The target is a HEPN domain-containing protein from Bacillota, and the sequence used may be only one domain of it. HEPN domains are compact helical folds, many of which are linked to RNA cutting.

Target sequence: MGEKNVLDPHRMFEQACAFSDCARCCEIEPNNIIEYRFKSHTVSGIVNSAFACEVFIKTLLVIRGVSVKEMRDKKVGGGHDLKKLWQLFKEKDYDTALLVGKKMQEIFNSDNKSMFDELLDSISNAFEYWRYIYEKDNGTININFLKFFRLLLREECCKQLYSKTWKEYVE

The binder sits on a mostly helical patch. Its greasy floor is formed by target residues Ile28, Ile107, Phe108, Phe148, Leu151 and Leu152. Charged residues surround it: Arg24, Lys103, Lys147 and Lys167 are positive, while Glu27, Glu29, Glu106 and Glu155 are negative. Asn109, Asn142 and Asn144 add polar groups in the loops and at a helix edge. Every structure and every outcome described here was computed, not measured in a laboratory.

The starting binder was an 82-residue, three-helix minibinder.

Starting binder sequence: SMTKEEKLEELKENIKKIDDLAFELIDLFLDPDYDQNKDKIKEIREEMKENRKEVVKEFEKDDDPDVQEKLQEYNNQVLSLL

Predicted starting complex, target first:
Amino acid sequence: MGEKNVLDPHRMFEQACAFSDCARCCEIEPNNIIEYRFKSHTVSGIVNSAFACEVFIKTLLVIRGVSVKEMRDKKVGGGHDLKKLWQLFKEKDYDTALLVGKKMQEIFNSDNKSMFDELLDSISNAFEYWRYIYEKDNGTININFLKFFRLLLREECCKQLYSKTWKEYVE
Amino acid sequence: SMTKEEKLEELKENIKKIDDLAFELIDLFLDPDYDQNKDKIKEIREEMKENRKEVVKEFEKDDDPDVQEKLQEYNNQVLSLL
């Protein structure tokens, strides 16, 4: 019985990249605005972007030896909660987590030491919330933070898996 | 004078321009040697700032609610990066 709880982080990365690509497609408006009668593409982009972030973080956790059982534990990894997953990653690789946070603060030109944590909180339930937005009165989200967190996570996964930037990997 | 459709298309083109600049910006931050990119990062942020000044000047007093909604979408995207 070869059913060990072993995940392949390369396959996880590829799947997360596919969700990231889908999110990007939803972010690009068509040149002919009349062809889009439905504004639901933004919601699809948010959902795909949040799920890509989740799988990218889980990829980093698997690289650090975190088991599927530990990631499924609702106390520490809990489904789709990006903040809980990020906290677990900080425990496994504090230096990388600090570097990512610092880069996000630089991208957003912020001196606020709490900015990253506050914005991460704001997107932490995006996958669950936005999939069911039709049941809600409204919703707001910092789309740029979610998008750039997604892209920075992709970059970090690519560096840890292949010692390459994303640009180098896809060329 | 521009039609409503032309105004919305121009705002859409500027949203795309800001999105393109934002992706160029993050690519520069992701470069391992981004200290060499500090001048380029500054140039991109100045281009965003100048683009916003022109767009706001052109549309801020337009009384069409659809134009104002699209202008708000534009501002939401660009201001977070300035």
């Amino acid at each position: 019985m070869g059913e060990k709880n072993v995940l392949d982080p390369h396959r996880m990365f590829e799947q997360a990249c596919a969700f990231s690509d889908c999110a990007r497609c939803c972010e690009i408006e068509p040149n002919n605005i009349i062809e889009y009668r439905f504004k639901s593409h933004t919601v699809s982009g948010i959902v795909n972007s949040a799920f890509a972030c989740e799988v990218f973080i889980k990829t980093l956790l698997v690289i650090r030896g975190v088991s599927v059982k530990e990631m499924r534990d609702k106390k520490v990894g809990g489904g789709h909660d990006l903040k809980k997953l990020w906290q677990l990653f900080k425990e496994k690789d504090y230096d990388t987590a600090l570097l990512v946070g610092k880069k996000m603060q630089e991208i957003f030109n912020s001196d606020n030491k709490s900015m990253f944590d506050e914005l991460l909180d704001s997107i932490s339930n995006a996958f669950e919330y936005w999939r069911y937005i039709y049941e809600k009165d409204n919703g707001t989200i910092n789309i740029n933070f979610l998008k750039f967190f997604r892209l920075l996570l992709r970059e970090e996964c690519c560096k840890q898996l292949y010692s390459k930037t994303w640009k180098e990997y896809v060329e | 004078s521009m039609t409503k459709e032309e105004k919305l298309e121009e705002l859409k083109e500027n949203i795309k321009k800001i999105d393109d600049l934002a992706f160029e910006l993050i690519d520069l931050f992701l470069d391992p040697d981004y200290d060499q990119n500090k001048d380029k990062i500054k140039e991109i942020r100045e281009e965003m700032k100048e683009n916003r000044k022109e767009v706001v000047k052109e549309f801020e007093k337009d009384d069409d609610p659809d134009v104002q909604e699209k202008l708000q979408e534009y501002n939401n995207q660009v201001l977070s990066l300035l």

Its first helix supplied most of the contacts. Asp19 formed salt bridges with target Arg24 and Lys147, while Phe23, Ile26, Phe29 and Leu30 covered greasy and mixed surfaces. From the second helix, the Arg45 side chain hydrogen-bonded to the target backbone at Glu106 and Ile107. The third helix added Ser80 and Leu81 near target Phe108. Each candidate below was compared with the best design so far, called the parent.

The first candidate carried Arg45→Met/Ser80→Asn. Under this pair, the predicted affinity moved downward, and the parent was kept. Arg45 had hydrogen-bonded to the backbone of target Glu106 and Ile107 and packed against Asn109; Ser80 had touched Phe108 and hydrogen-bonded to Asn144. The model of the new contacts was too uncertain to read. One likely factor is that methionine cannot replace arginine's charged, hydrogen-bonding group, but the pair leaves each swap's share unknown.

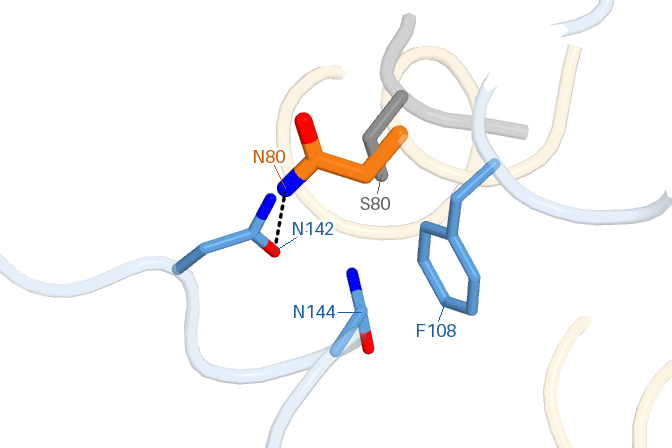
Close-up of Ser80→Asn near target Phe108, Asn142 and Asn144, with the old side chain gray, the new one orange and the target's residues blue. In every panel, a dashed line is a polar contact in that particular model; a bond that most other predictions lack is treated as absent in the text.

The next candidate combined Phe29→Glu/Glu73→Phe. With both swaps in the binder, the complex was predicted to be less stable, so neither was carried forward. In the parent, Phe29 on the first helix packed against target Glu106 and Ile107, while Glu73 on the third helix had no steady partner. The new arrangement could not be modelled reliably. A plausible reason for the loss is that Glu29 would put a negative charge beside the target's own Glu106.

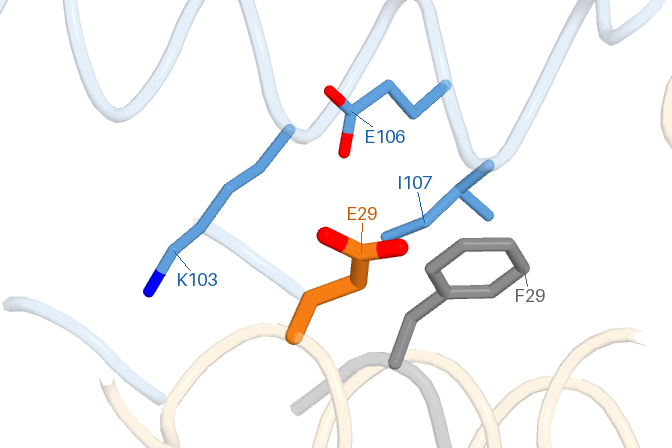
Close-up of Phe29→Glu with target Lys103, Glu106 and Ile107.

Phe29→Leu/Leu82→Gln came next. The change seemed to hurt predicted binding, and the parent stayed in place. Phe29 had been packing on target Glu106 and Ile107, and the backbone of Leu82, near the end of the chain, had hydrogen-bonded to Asn109. Leucine is still greasy but lacks the aromatic ring, which may have weakened the packing. No dependable picture of the altered contacts was available to test that idea, and Gln82 may have contributed.

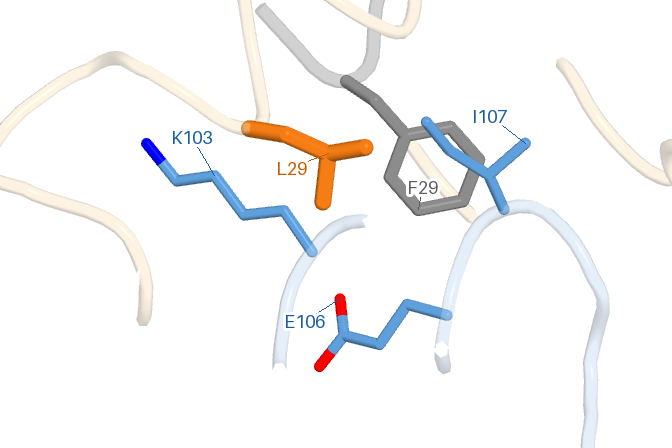
Close-up of Phe29→Leu with target Lys103, Glu106 and Ile107.

The following candidate held Asp19→Glu/Arg45→Glu. Its predicted target engagement was reduced relative to the parent, which therefore remained unchanged. Asp19 had bridged target Arg24 and Lys147, and Arg45 had held the backbone at Glu106 and Ile107. Glu19 keeps the negative charge on a longer side chain, whereas Glu45 reverses a charge close to target Glu106. That reversal is a reasonable suspect, although the new contacts were not resolved and the two effects cannot be separated.

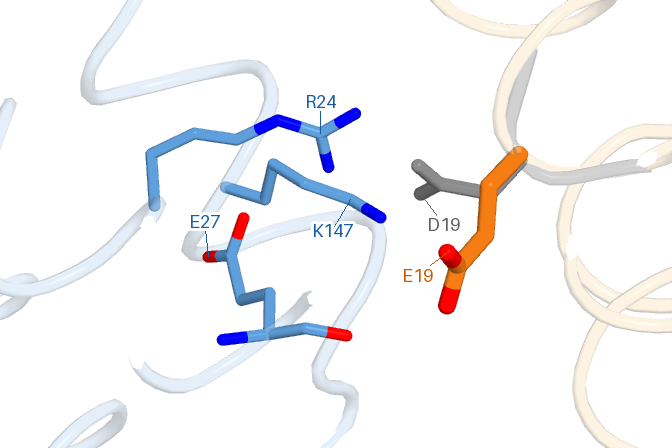
Close-up of Asp19→Glu, laid onto the earlier design's pose, with target Arg24, Glu27 and Lys147.

Glu9→Leu/Asp19→Leu was then tried. Once both swaps were in the sequence, affinity was predicted to be lower, and the parent was retained. Glu9, near the start of the first helix, had made no steady target contact; Asp19 had formed the salt bridges to Arg24 and Lys147. Leucine has no charge with which to keep those bridges, a likely contributor to the loss. The modelled contacts of the new pair were too unsure to confirm it.

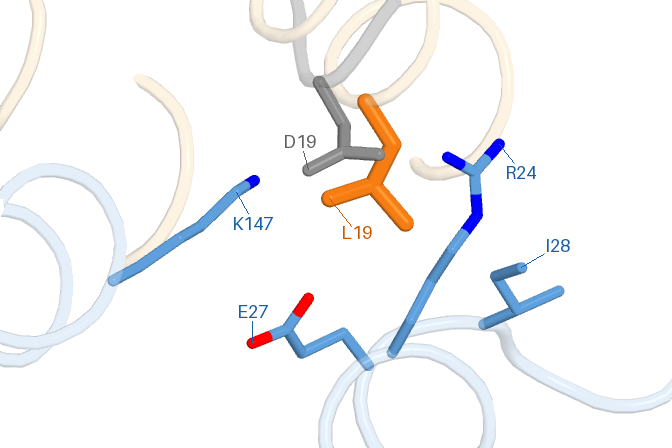
Close-up of Asp19→Leu with target Arg24, Glu27, Ile28 and Lys147.

Another candidate joined Phe29→Lys/Ser80→Asp. Under these swaps, the predicted affinity moved downward, leaving the parent as it was. Phe29 had covered target Glu106 and Ile107, while Ser80 had packed on Phe108 and hydrogen-bonded to Asn144. Lys29 could in principle attract Glu106, but it gives up the aromatic surface next to Ile107, which may have cost more. With no firm model of the new contacts, Asp80 could not be judged separately.

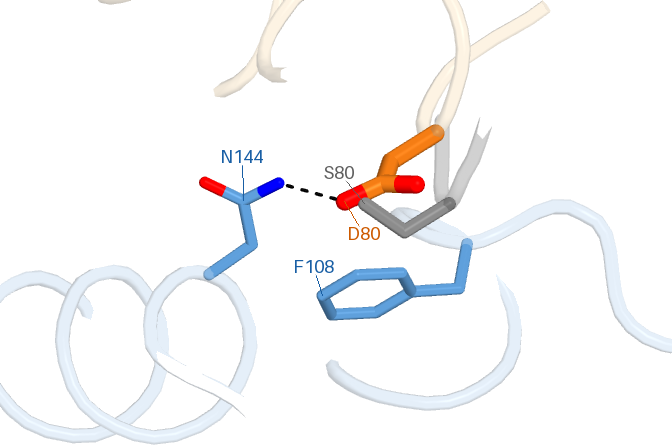
Close-up of Ser80→Asp with target Phe108 and Asn144.

Leu30→Asp/Glu69→Trp followed. With this pair in place, the complex was expected to be less stable, and the parent was kept. Leu30, late in the first helix, had packed on target Leu152 and Glu155; Glu69 on the third helix had formed a salt bridge with target Lys39. Asp30 would place a negative charge near Glu155, while Trp69 would remove the charge that paired with Lys39. Either could explain the result, but the new contacts remained unclear.

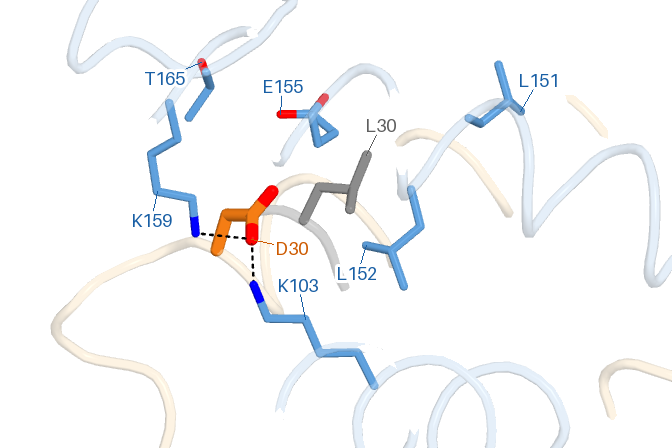
Close-up of Leu30→Asp with target Lys103, Leu151, Leu152, Glu155, Lys159 and Thr165.

The next pair was Phe29→Ala/Arg45→Glu. It seemed to hurt predicted binding, so the parent did not change. Both original side chains had worked on the same stretch of target: Phe29 against Glu106 and Ile107, and Arg45 on the backbone of those two residues. Alanine is much smaller than phenylalanine, and Glu45 reverses arginine's charge. The loss of bulk, the charge reversal or both may be responsible; no reliable new pose was available to distinguish them.

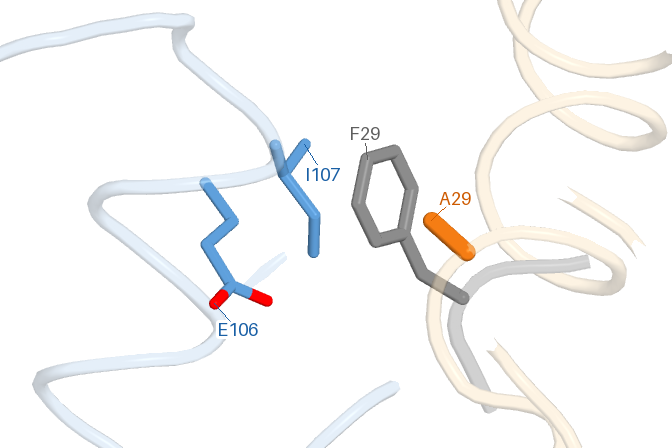
Close-up of Phe29→Ala, laid onto the earlier design's pose, with target Glu106 and Ile107.

Glu9→Gln/Ser80→Tyr was the next candidate. Its predicted engagement with the target was reduced relative to the parent, and neither swap was adopted. Position 9 had lacked a steady contact, whereas Ser80 had packed on target Phe108 and hydrogen-bonded to Asn144. Tyrosine is far larger than serine and may have been difficult to fit there. That remains an inference, because the altered interface was not modelled with confidence and Gln9 changed alongside it.

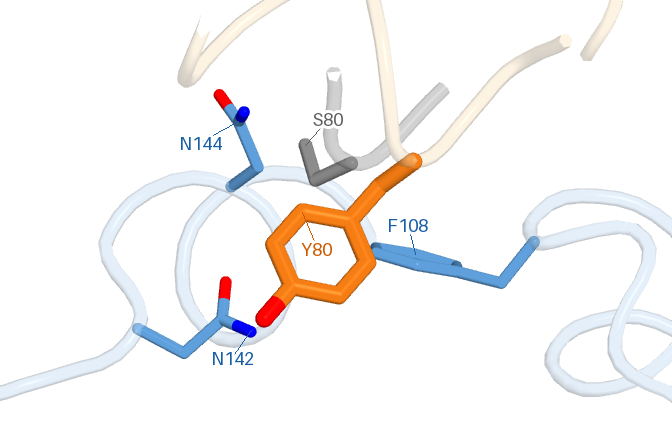
Close-up of Ser80→Tyr with target Phe108, Asn142 and Asn144.

Glu9→Gln/Ala22→His was tested next. Once both swaps were in the sequence, affinity was predicted to be higher, and this design became the parent. Gln9 made only a marginal contact with target Asn31. His22 kept the packing on Phe148 that Ala22 had made, with a larger aromatic side chain that may cover more of that surface. Elsewhere, Asp27 gained a salt bridge with Lys167, while Phe23 lost its contact with Lys147. The gain belongs to the pair, not to either swap alone.

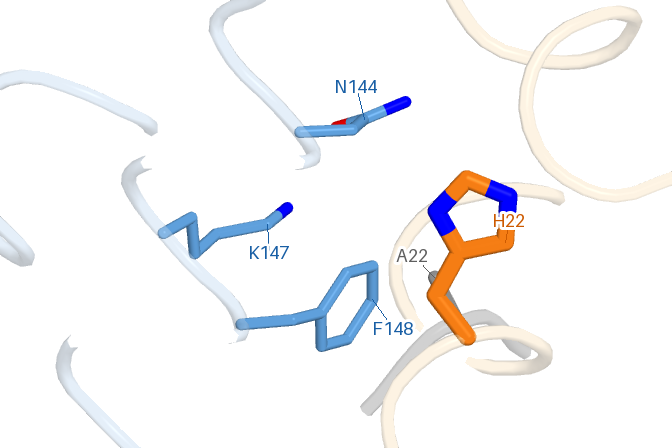
Close-up of Ala22→His with target Asn144, Lys147 and Phe148.

On that parent, the next candidate introduced Ile26→Trp/Leu30→Arg. Under this pair, the predicted affinity moved sharply downward, and the parent held. Ile26 had packed on target Phe148 and Leu151, and Leu30 on Glu155. Their replacements had no trustworthy modelled contacts. One possible reason is crowding, since tryptophan is much bulkier than isoleucine and arginine is longer than leucine. Nothing in the result separates the two positions.

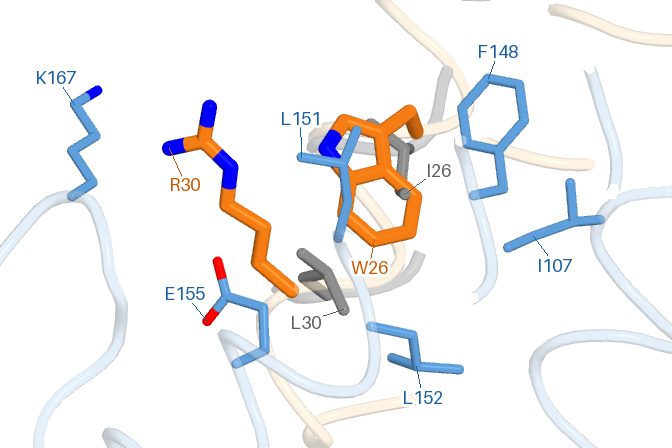
Close-up of Ile26→Trp/Leu30→Arg with target Ile107, Phe148, Leu151, Leu152, Glu155 and Lys167.

Phe23→His was tried alone. With this swap, the complex was predicted to be far more stable, and His23 was carried forward. It packed on target Arg24 and Leu151, just as Phe23 had. Around it, Lys16 began to touch Ile28 but came close to the like-charged Arg24; Lys12 exchanged one backbone hydrogen bond for another; and Asp27 lost its bridge to Lys167. Histidine's more polar ring may suit the charged edge near Arg24, but the contacts do not fully explain so large a predicted gain.

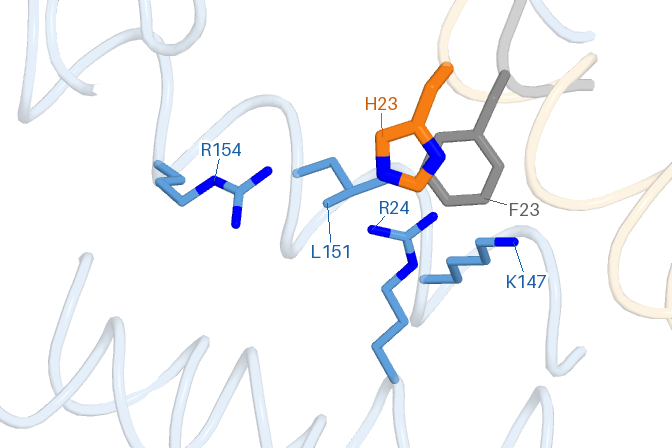
Close-up of Phe23→His with target Arg24, Lys147, Leu151 and Arg154.

Glu73→Gln/Ser80→Asp was then added to the new parent. The change seemed to help predicted binding, and both swaps were kept. Glu73 had sat near like-charged target Glu29 and hydrogen-bonded to Ser40; neutral Gln73 hydrogen-bonded to Glu29 instead. Asp80 kept the packing on Phe108, while its hydrogen bond moved from Asn144 to Asn142. A salt bridge between binder Asp66 and target Lys39 disappeared. Relief of the repulsion at Glu29 is a plausible benefit, but the pair does not isolate it.

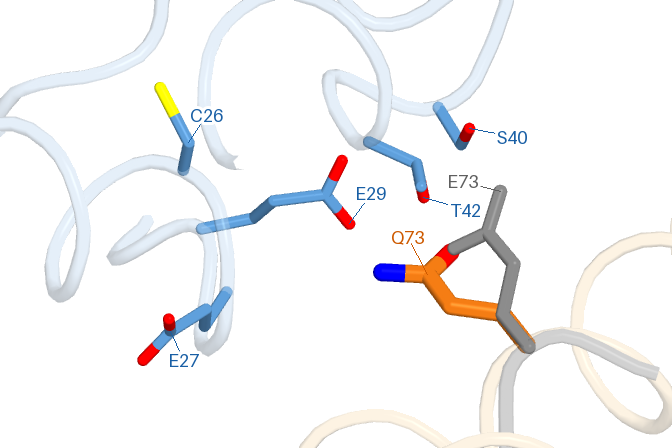
Close-up of Glu73→Gln with target Cys26, Glu27, Glu29, Ser40 and Thr42.

Next came His23→Lys/Phe29→Leu. Predicted target engagement was greatly reduced relative to the parent, so His23 and Phe29 stayed. Lys23 lost the contact with target Arg24, whereas Leu29 still packed on Glu106 and Ile107. Binder Asp20 also lost its salt bridge with Arg24, although Arg45 gained packing on Asn109. Repulsion between Lys23 and Arg24 may be part of the answer, but the loss of phenylalanine's ring could matter too.

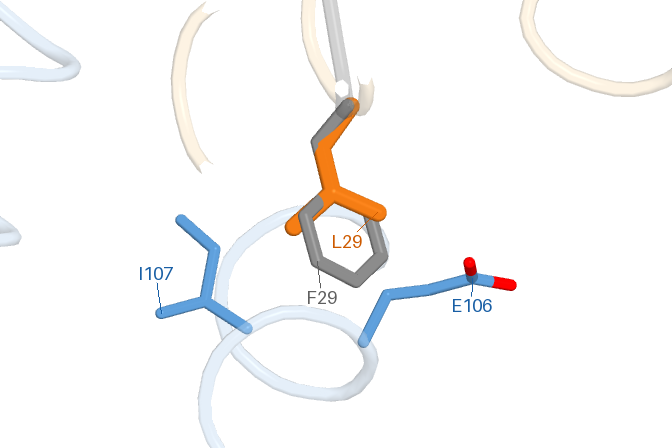
Close-up of Phe29→Leu with target Glu106 and Ile107.

Asp19→Glu/His23→Phe followed. Once these swaps were in the sequence, affinity was predicted to be much lower, and the parent was retained. Asp19 had bridged target Arg24 and Lys147 and packed on Ile28, despite lying near like-charged Glu27. Glu19 kept only a faint contact with Glu27. Phe23 still packed on Arg24, but hydrogen bonds from Gln9 and Lys12 to Asn31 were lost as Lys16 gained one there. The lost bridges are a likely cause, though Phe23 may also have contributed.

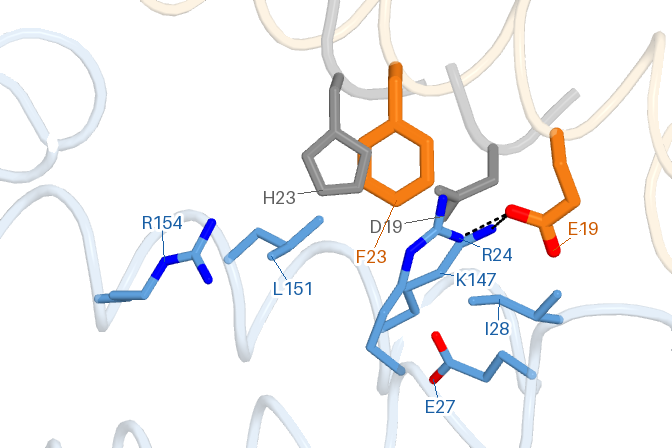
Close-up of Asp19→Glu/His23→Phe with target Arg24, Glu27, Ile28, Lys147, Leu151 and Arg154.

The candidate after that carried Lys16→Pro/Leu30→Val. Under this pair, the predicted affinity fell steeply, and neither swap was accepted. Lys16 had packed on target Ile28 while lying near like-charged Arg24; Pro16 made no steady contact. Val30 still packed on Glu155, but the binder as a whole settled into a different pose. Proline commonly disrupts helices, so it may have disturbed the first helix. The influence of Val30 cannot be ruled out.

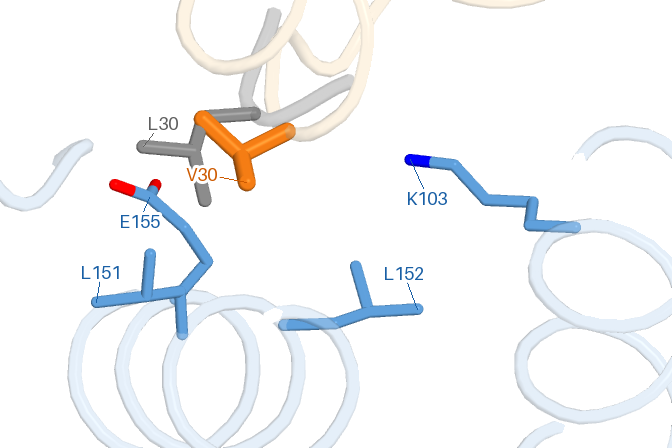
Close-up of Leu30→Val, with the old binder laid onto the new pose, showing target Lys103, Leu151, Leu152 and Glu155.

Lys16→Arg/Asp19→Ser was the next pair. With both present, the complex was expected to be far less stable, and the parent stayed. Arg16 only grazed target Ile28. Ser19 hydrogen-bonded to Lys147 but no longer formed salt bridges with it or Arg24. His23 gained a hydrogen bond to Arg24, yet Asp20 lost its bridge there and His22 lost its packing on Lys147. Removing the negative charge at position 19 probably mattered, although Arg16 changed too.

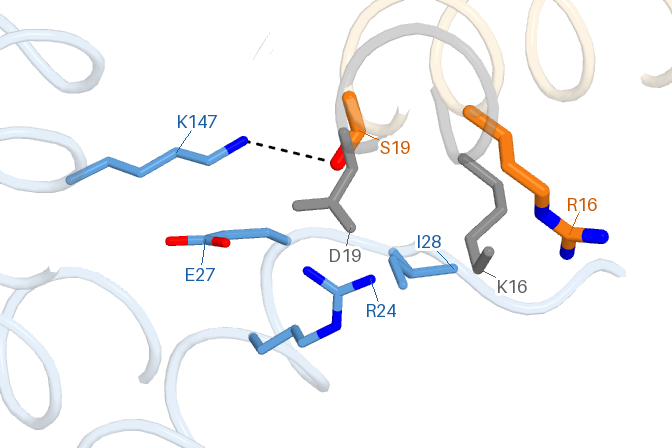
Close-up of Lys16→Arg/Asp19→Ser with target Arg24, Glu27, Ile28 and Lys147.

Ile26→Val/Leu30→Ala was then tried on the same parent. The change seemed to help predicted binding, and both swaps were adopted. Val26 kept its packing on target Phe148 and Leu151, exchanging Leu152 for Glu155. Ala30 stayed against Glu155 and added Thr165. Nearby, Asp19 packed on Arg24, His23 regained Leu151 and Leu25 reached Phe148. Two smaller greasy side chains may have let the helix settle more closely, but their separate effects are unknown.

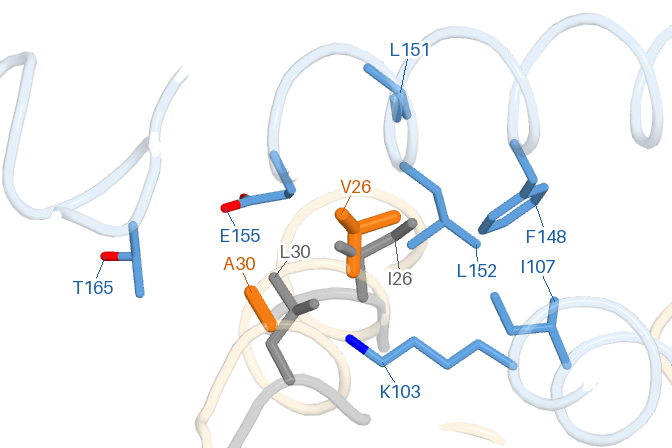
Close-up of Ile26→Val/Leu30→Ala with target Lys103, Ile107, Phe148, Leu151, Leu152, Glu155 and Thr165.

That last candidate was the best overall, with a predicted affinity far above that of the starting binder. It carried seven swaps: Glu9→Gln, Ala22→His, Phe23→His, Ile26→Val, Leu30→Ala, Glu73→Gln and Ser80→Asp.

Final binder sequence: SMTKEEKLQELKENIKKIDDLHHELVDLFADPDYDQNKDKIKEIREEMKENRKEVVKEFEKDDDPDVQEKLQQYNNQVLDLL

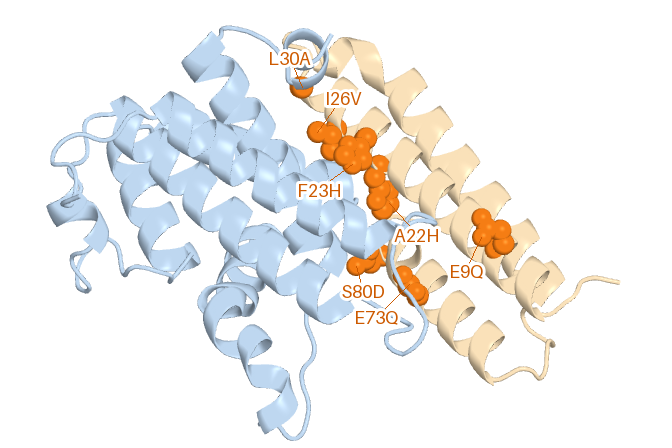
The whole final complex, with the target pale blue, the binder pale orange, and the side chains that differ from the start shown as orange spheres.

For this target, the predictions favor a first helix that combines charge pairing with compact packing. At position 19, they favor aspartate facing target Arg24 and Lys147: glutamate, leucine and serine all appeared in weaker candidates, though always with another swap. Position 23 gives the clearest lesson, because histidine outperformed phenylalanine when changed alone. Lysine there, and a return to phenylalanine, also fared worse, but in pairs.

Along the greasy floor, the predictions favor phenylalanine at position 29 against Glu106 and Ile107. Alanine, leucine, lysine and glutamate all came with predicted losses, none tested alone. Small greasy residues look suitable at positions 26 and 30, where valine and alanine succeeded together. Tryptophan at 26 and aspartate, arginine or valine at 30 belonged to losing pairs, so greasiness alone does not guarantee a good fit.

On the second helix, arginine at position 45 is worth keeping for its hydrogen bonds to the target backbone; methionine and glutamate appeared only in weaker pairs. On the third, neutral glutamine at 73 and aspartate at 80 worked together, near Glu29 and Asn142 respectively. Aspartate at 80 had also appeared in a losing pair, so its value may depend on its surroundings. Histidine at 22, facing Lys147 and Phe148, is promising but was never isolated from Gln9.

What the predictions advise against is losing the negative charge at 19, stripping the aromatic ring from 29, putting proline at 16 within the first helix, or adding negative charge beside Glu106 or Glu155. Because most swaps were tested in pairs, single-swap tests would be the best way to sharpen these lessons.